Substitutions in a minibinder against a Halosimplex pelagicum protein

The target was a halobacterial output domain-containing protein from Halosimplex pelagicum, possibly a single domain of it. Its binding site spanned helices and loops, mixing hydrophobic side chains with polar and charged ones, many of them acidic.

Target sequence: MDGLSQECVAVRRTYDSTATNPSIAVLEALADIKNKRPEELSGPNQPRLYDKVDTDALDQLLTDSEDLTVSFQFEQYRIRVTERELTVTLE

Starting binder, 73 residues: QSLKDILMRYYRKRTGGKVSDEEAEAVAETVISIVKNNFGIPLEEFRKKMKENGFDLSEKVAYPLLLHAVAKL

Predicted complex (target, then binder):
Amino acid sequence: MDGLSQECVAVRRTYDSTATNPSIAVLEALADIKNKRPEELSGPNQPRLYDKVDTDALDQLLTDSEDLTVSFQFEQYRIRVTERELTVTLE
Amino acid sequence: QSLKDILMRYYRKRTGGKVSDEEAEAVAETVISIVKNNFGIPLEEFRKKMKENGFDLSEKVAYPLLLHAVAKL
Repeated sequence: MDGLSQECVAVRRTYDSTATNPSIAVLEALADIKNKRPEELSGPNQPRLYDKVDTDALDQLLTDSEDLTVSFQFEQYRIRVTERELTVTLE
Repeated sequence: QSLKDILMRYYRKRTGGKVSDEEAEAVAETVISIVKNNFGIPLEEFRKKMKENGFDLSEKVAYPLLLHAVAKL
């Protein structure tokens, strides 16, 4: 086995944090990766986004800042989000 | 900060801040109840259940309320 796959970008998009909360943009991106609607990402036996990041704090912080990137892991994904950009990579 | 308080804040923001505390609290409690009892509910069905409880929400108002509940429930 000669090569190793490194991270793979699953989503890279821009959004407007004054129009769409960062936490909602993250849910939408995860739903797109999973070929689901965002509302389908909750329920018993499903990991909650809130368990990995305080979504209210995320939303407040990023709508007030221009030079901040928040990075966290959710499932097998690394999520990086700013006030206008969102990247989800496979790790 | 509780999910109810968060939902009340988003509802007030999306309605221009002119609703009573009692209405905002009732909306938030109804959102929580519907989502807890109907995980995965499509937006259309969520709006229908909100309307059956007396709250006729546009998609622009309903969608953020639903998804903030999805993120935390």

All structures and binding outcomes here were computed, and none was measured. Each mutant of the binder was compared with the reference, the best design up to that point.

The first mutant combined G40->N and L67->I. Loop residue G40 had grazed target R37, E39, E40 and S42, while L67 in helix 4 had rested on target I24, P38 and E39. Interaction was predicted to be strongly disfavoured. No reliable pose emerged. Isoleucine's branch near the backbone may have fitted poorly, or the loop may have needed glycine's flexibility.

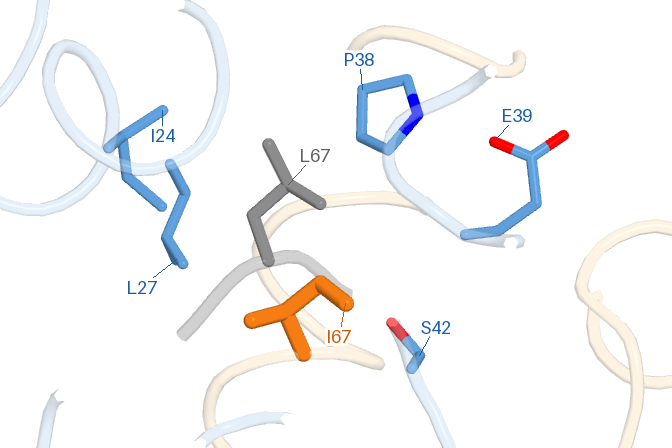
L67->I beside target I24, L27, P38, E39 and S42, with the old side chain gray, the new one orange and the target blue. Here and below, any dashes link polar atoms that lie close in one sampled model; the text goes by what most predictions agree on, which may be fewer bonds.

Next came I6->T in helix 1 and P42->D in a loop. I6 had lain against target D56, and P42 against target R37. The modelled interaction suffered badly. T6 hydrogen-bonded to target D56, and binder K72 gained a salt bridge to that residue, but D42 hardly reached target R37. The polar gains perhaps could not offset losing proline's packing and rigidity.

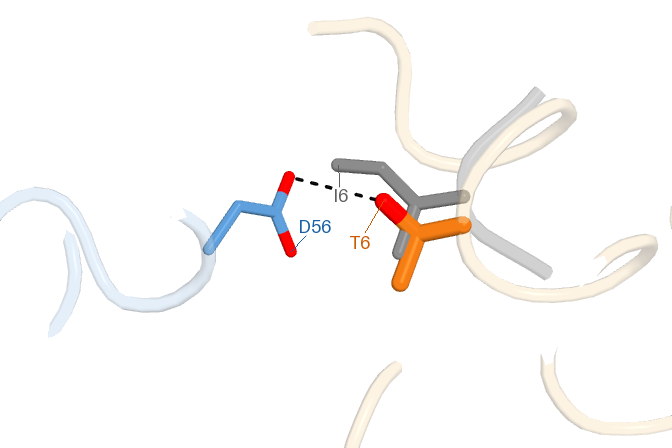
I6->T beside target D56.

P42->Y was paired with V70->Q. P42 had contacted target R37, and V70 in helix 4 had sat against target E39, L41 and S42. Predicted engagement was severely impaired. The binder could not be placed with confidence, possibly because a long polar side chain did not suit valine's niche.

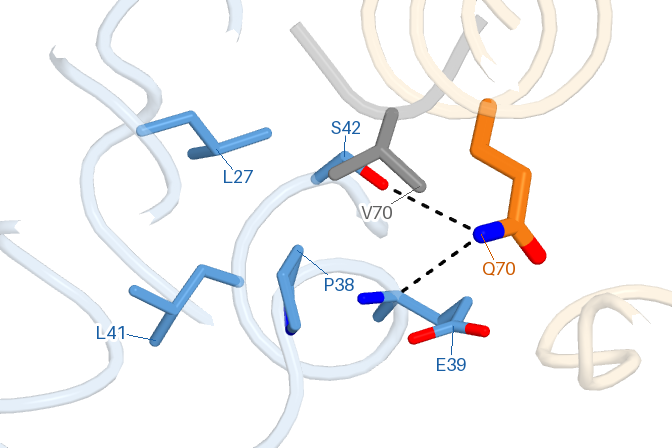
V70->Q among target L27, P38, E39, L41 and S42.

I6->V and L67->M changed the residues touching target D56 and target I24, P38 and E39, respectively. Predicted affinity improved, and both substitutions entered the reference. V6 and M67 kept those contacts, binder V70 reached target L27, and binder K72 replaced binder R9 in the salt bridge to target D56. Flexible, unbranched methionine may have let helix 4 settle better, although its effect was not separated from valine's.

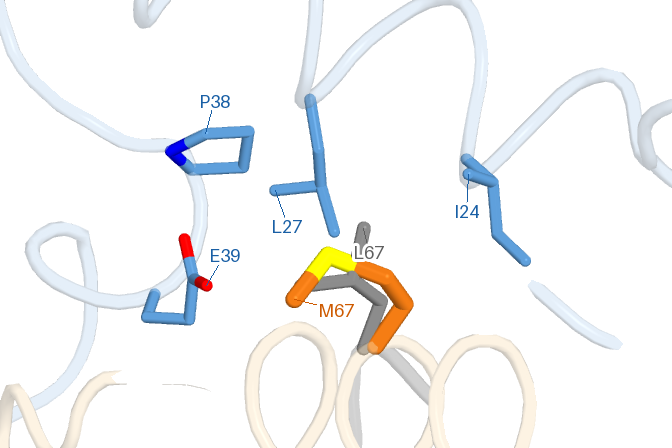
L67->M beside target I24, L27, P38 and E39.

V70->L and K72->Y both fell in helix 4. V70 had touched target L27, E39, L41 and S42. K72 had lain on target Y50, with a backbone hydrogen bond to target R48 and the salt bridge to target D56. Binding was computed to be heavily disfavoured. L70 lost target L27 and L41, while Y72 kept lysine's contacts except the salt bridge, which returned to binder R9. Poorer packing, the lost charge or both could have been responsible.

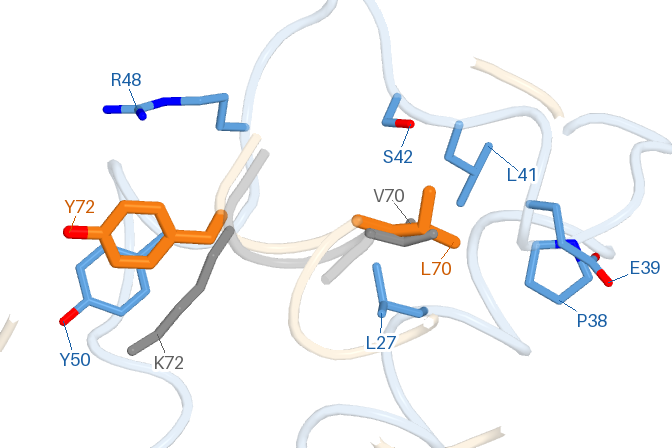
V70->L and K72->Y with target L27, P38, E39, L41, S42, R48 and Y50.

G40->H came with M67->F. G40 had made a backbone hydrogen bond to target R37, and M67 had covered target I24, P38 and E39. The predicted interaction suffered greatly, and no dependable pose was found. A rigid ring may have been too bulky at either position.

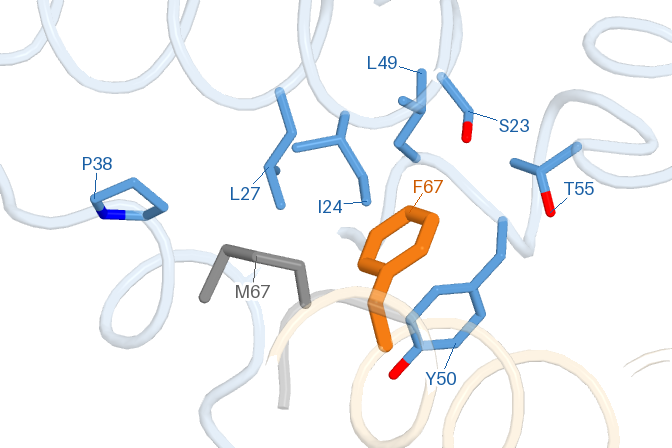
M67->F with target S23, I24, L27, P38, L49, Y50 and T55.

The next mutant carried F39->P and A71->Q. Loop residue F39 had lain across target S42, G43 and P44, and A71 in helix 4 had hydrogen-bonded to target Y50, backbone to backbone. Engagement was predicted to be impaired. Q71 kept that bond and added hydrogen bonds to target S23 and T55, but P39 lost target S42. Position 71 appeared to have spare room, though losing the aromatic ring at 39 may have outweighed any gain.

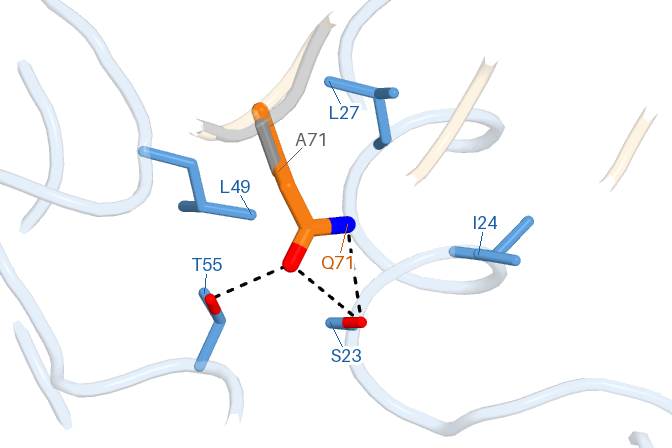
A71->Q among target S23, I24, L27, L49 and T55.

P64->I and L66->K replaced helix 4 residues that had only brushed target I24 and E39, respectively. Computed affinity declined sharply, and the pose was uncertain. Such light contacts did not explain the drop, so these residues may have supported the binder's own shape.

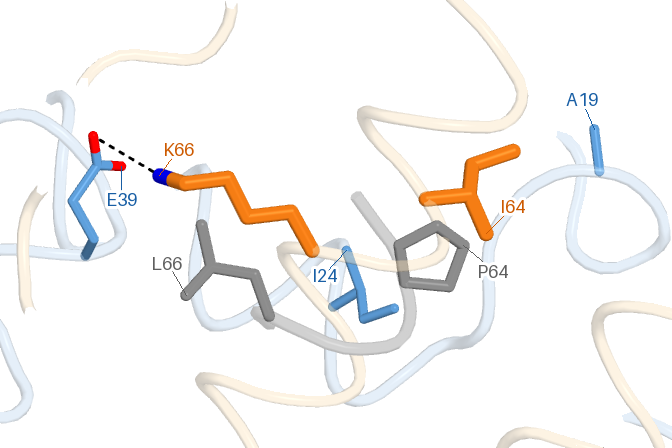
P64->I and L66->K near target A19, I24 and E39.

L66->N and M67->V followed. L66 had skimmed target E39, while M67 had pressed on target I24, P38 and E39. Interaction was predicted to be strongly disfavoured, with no trustworthy pose. Valine, like isoleucine earlier, branches near the backbone and may have fitted poorly. Asparagine could also have weakened the helix.

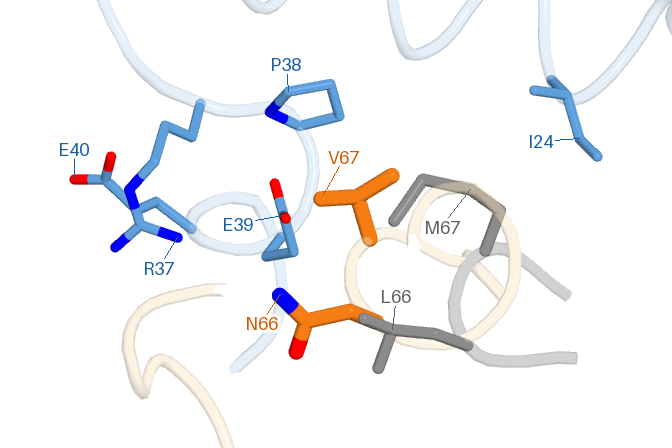
M67->V and L66->N overlaid on the reference pose, with target I24, R37, P38, E39 and E40.

G40->W was combined with V70->T. The G40 backbone had bonded to target R37, and V70 had met target L27, E39, L41 and S42. The modelled interaction suffered severely, and the binder's placement was unresolved. Tryptophan may have crowded the loop, or threonine's hydroxyl may have been costly to bury despite its valine-like shape.

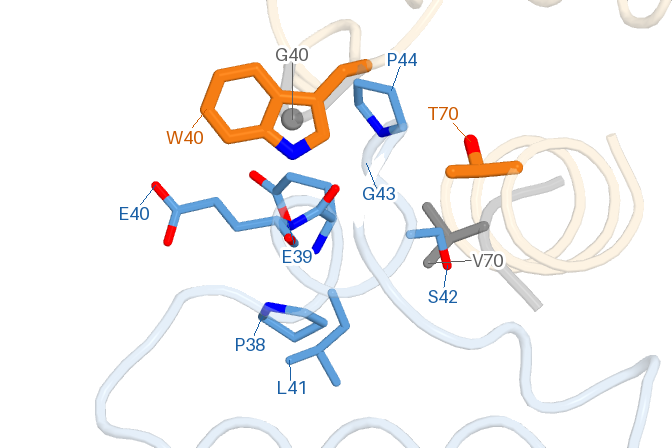
G40->W and V70->T along target P38 through P44.

Y10->R accompanied M67->Q. Y10 in helix 1 had lightly touched target N21 and D59, and M67 had rested on target I24, P38 and E39. Expected engagement was greatly impaired, and no convincing pose formed. Glutamine roughly matches methionine in length, but its amide plausibly made a poor partner for target I24 and P38.

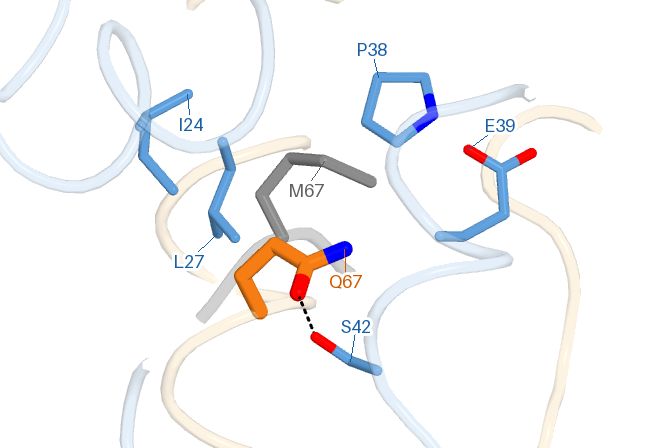
M67->Q beside target I24, L27, P38, E39 and S42.

H68->K and A71->I were made together in helix 4. H68 had hydrogen-bonded to target N21 and touched target I24, while A71 had offered its backbone bond to target Y50. Predicted affinity improved, and both substitutions joined the reference. K68 traded histidine's contacts for a salt bridge to target D59. I71 kept the backbone bond and nestled against target S23, I24, L27, L49 and T55. Filling this largely hydrophobic pocket and pairing with a nearby acid could each have helped.

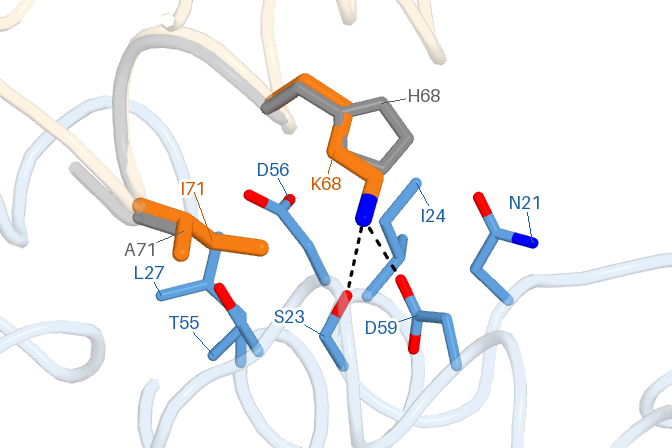
A71->I and H68->K with target N21, S23, I24, L27, T55, D56 and D59.

V6->Y and L66->D came next. V6 had scarcely touched target D56, and L66 had lain against target E39. Binding was computed to be heavily disfavoured, without a reliable pose. Aspartate may have repelled target E39 or destabilised helix 4, and tyrosine's part remained unknown.

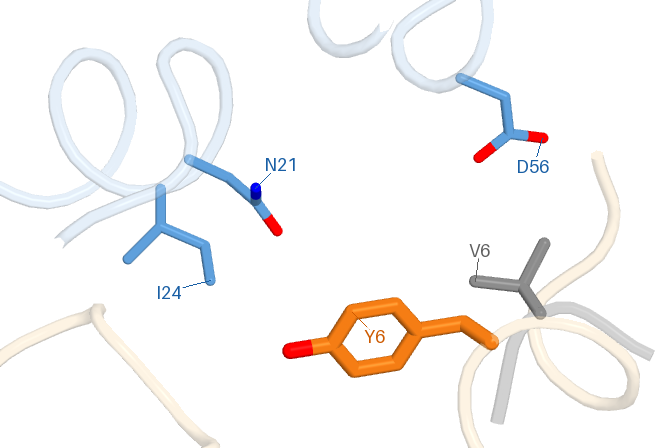
V6->Y overlaid on the reference pose, with target N21, I24 and D56.

L66->E was paired with L73->Q. L66 had contacted target E39, and the terminal L73 had grazed target G43 and R48. The predicted interaction suffered badly, and the new contacts could not be trusted. Charge repulsion was possible, but mutants with lysine or asparagine at 66 had also fared poorly, so loss of hydrophobic character fitted the series better.

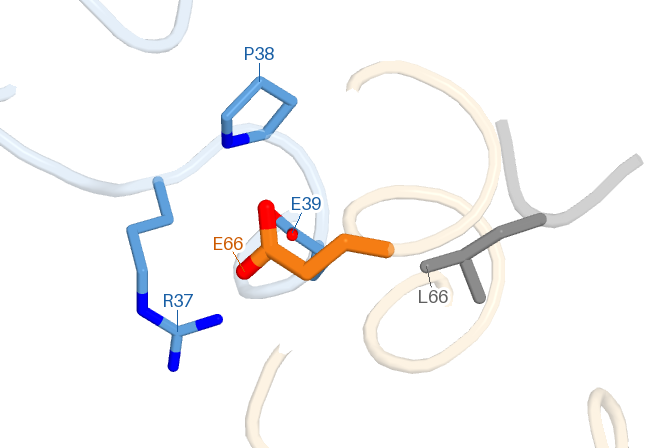
L66->E overlaid on the reference pose, with target R37, P38 and E39.

I41->R and P42->L altered neighbouring loop residues. I41 had brushed target R37 and E39, and P42 had leaned on target R37. Modelled engagement was severely impaired, leaving no clear pose. As in the earlier mutants at 42, removing proline may have loosened the loop. The new arginine might also have been repelled by target R37.

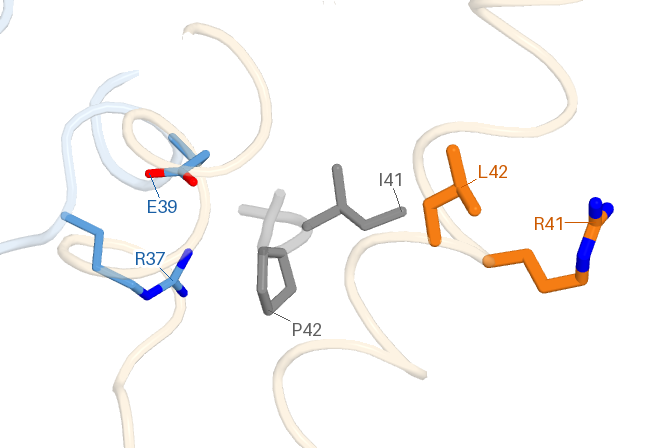
P42->L and I41->R overlaid on the reference pose, with target R37 and E39.

Q1->P was combined with F39->P. Q1 had made glancing contact with target Y50 and D56, and F39 had covered target S42, G43 and P44. Predicted affinity declined. P39 held only target P44, although binder G40 gained a backbone hydrogen bond to target S42. Both mutants with P39 had lost ground, which pointed to the missing ring without isolating it.

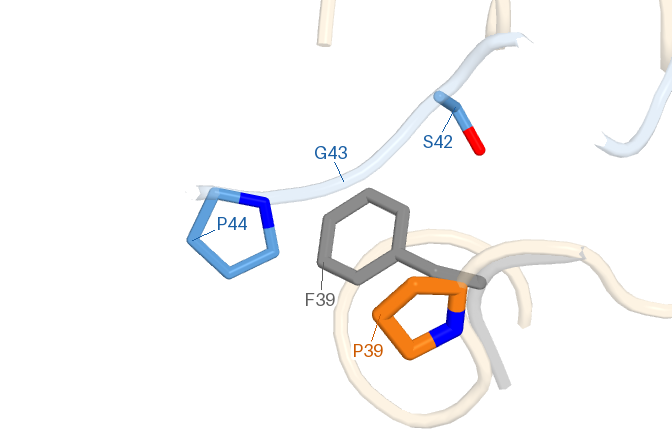
F39->P beside target S42, G43 and P44.

V70->R came with L73->V. V70 had sat against target L27, E39 and S42, while L73 had just reached target G43 and R48. Interaction was predicted to be strongly disfavoured, and the pose was unreliable. Arginine was probably too long and polar for valine's niche, even with an acid nearby.

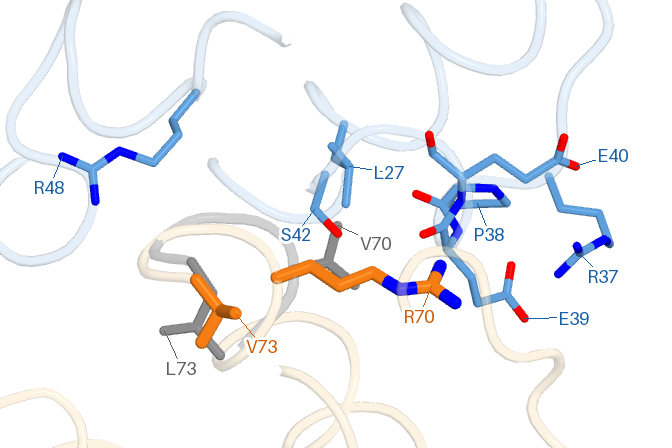
V70->R and L73->V overlaid on the reference pose, with target L27, R37, P38, E39, E40, S42 and R48.

The best design carried I6->V, L67->M, H68->K and A71->I. It was predicted to bind far better than the starting binder, with a confidently modelled interface.

Final binder: QSLKDVLMRYYRKRTGGKVSDEEAEAVAETVISIVKNNFGIPLEEFRKKMKENGFDLSEKVAYPLLMKAVIKL

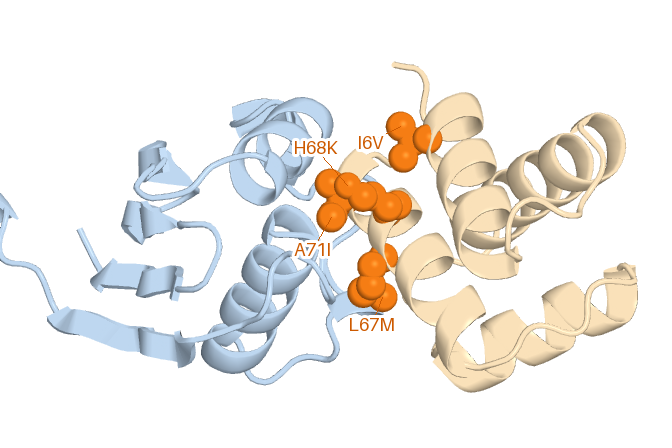
The final complex, with the target pale blue, the binder pale orange and side chains that differ from the start as orange spheres.

The predictions favoured an interface carried mainly by binder helix 4, with hydrophobic side chains gathered around target I24 and L27: flexible methionine at 67, compact valine at 70 and pocket-filling isoleucine at 71. Beside them, lysines at 68 and 72 paired with target D59 and D56, and binder Y63 hydrogen-bonded to target E28. The binder loop contributed an aromatic ring at 39, glycine at 40 and proline at 42. Backbone hydrogen bonds tied binder positions 40, 43, 71 and 72 to target R37, E39, Y50 and R48, respectively.

The predictions argued against ringed, polar or beta-branched side chains at 67, larger or polar ones at 70, polar or charged ones in place of L66, and replacing F39, G40 or P42. Because every mutant carried a pair of substitutions, these preferences at single positions remained inferences.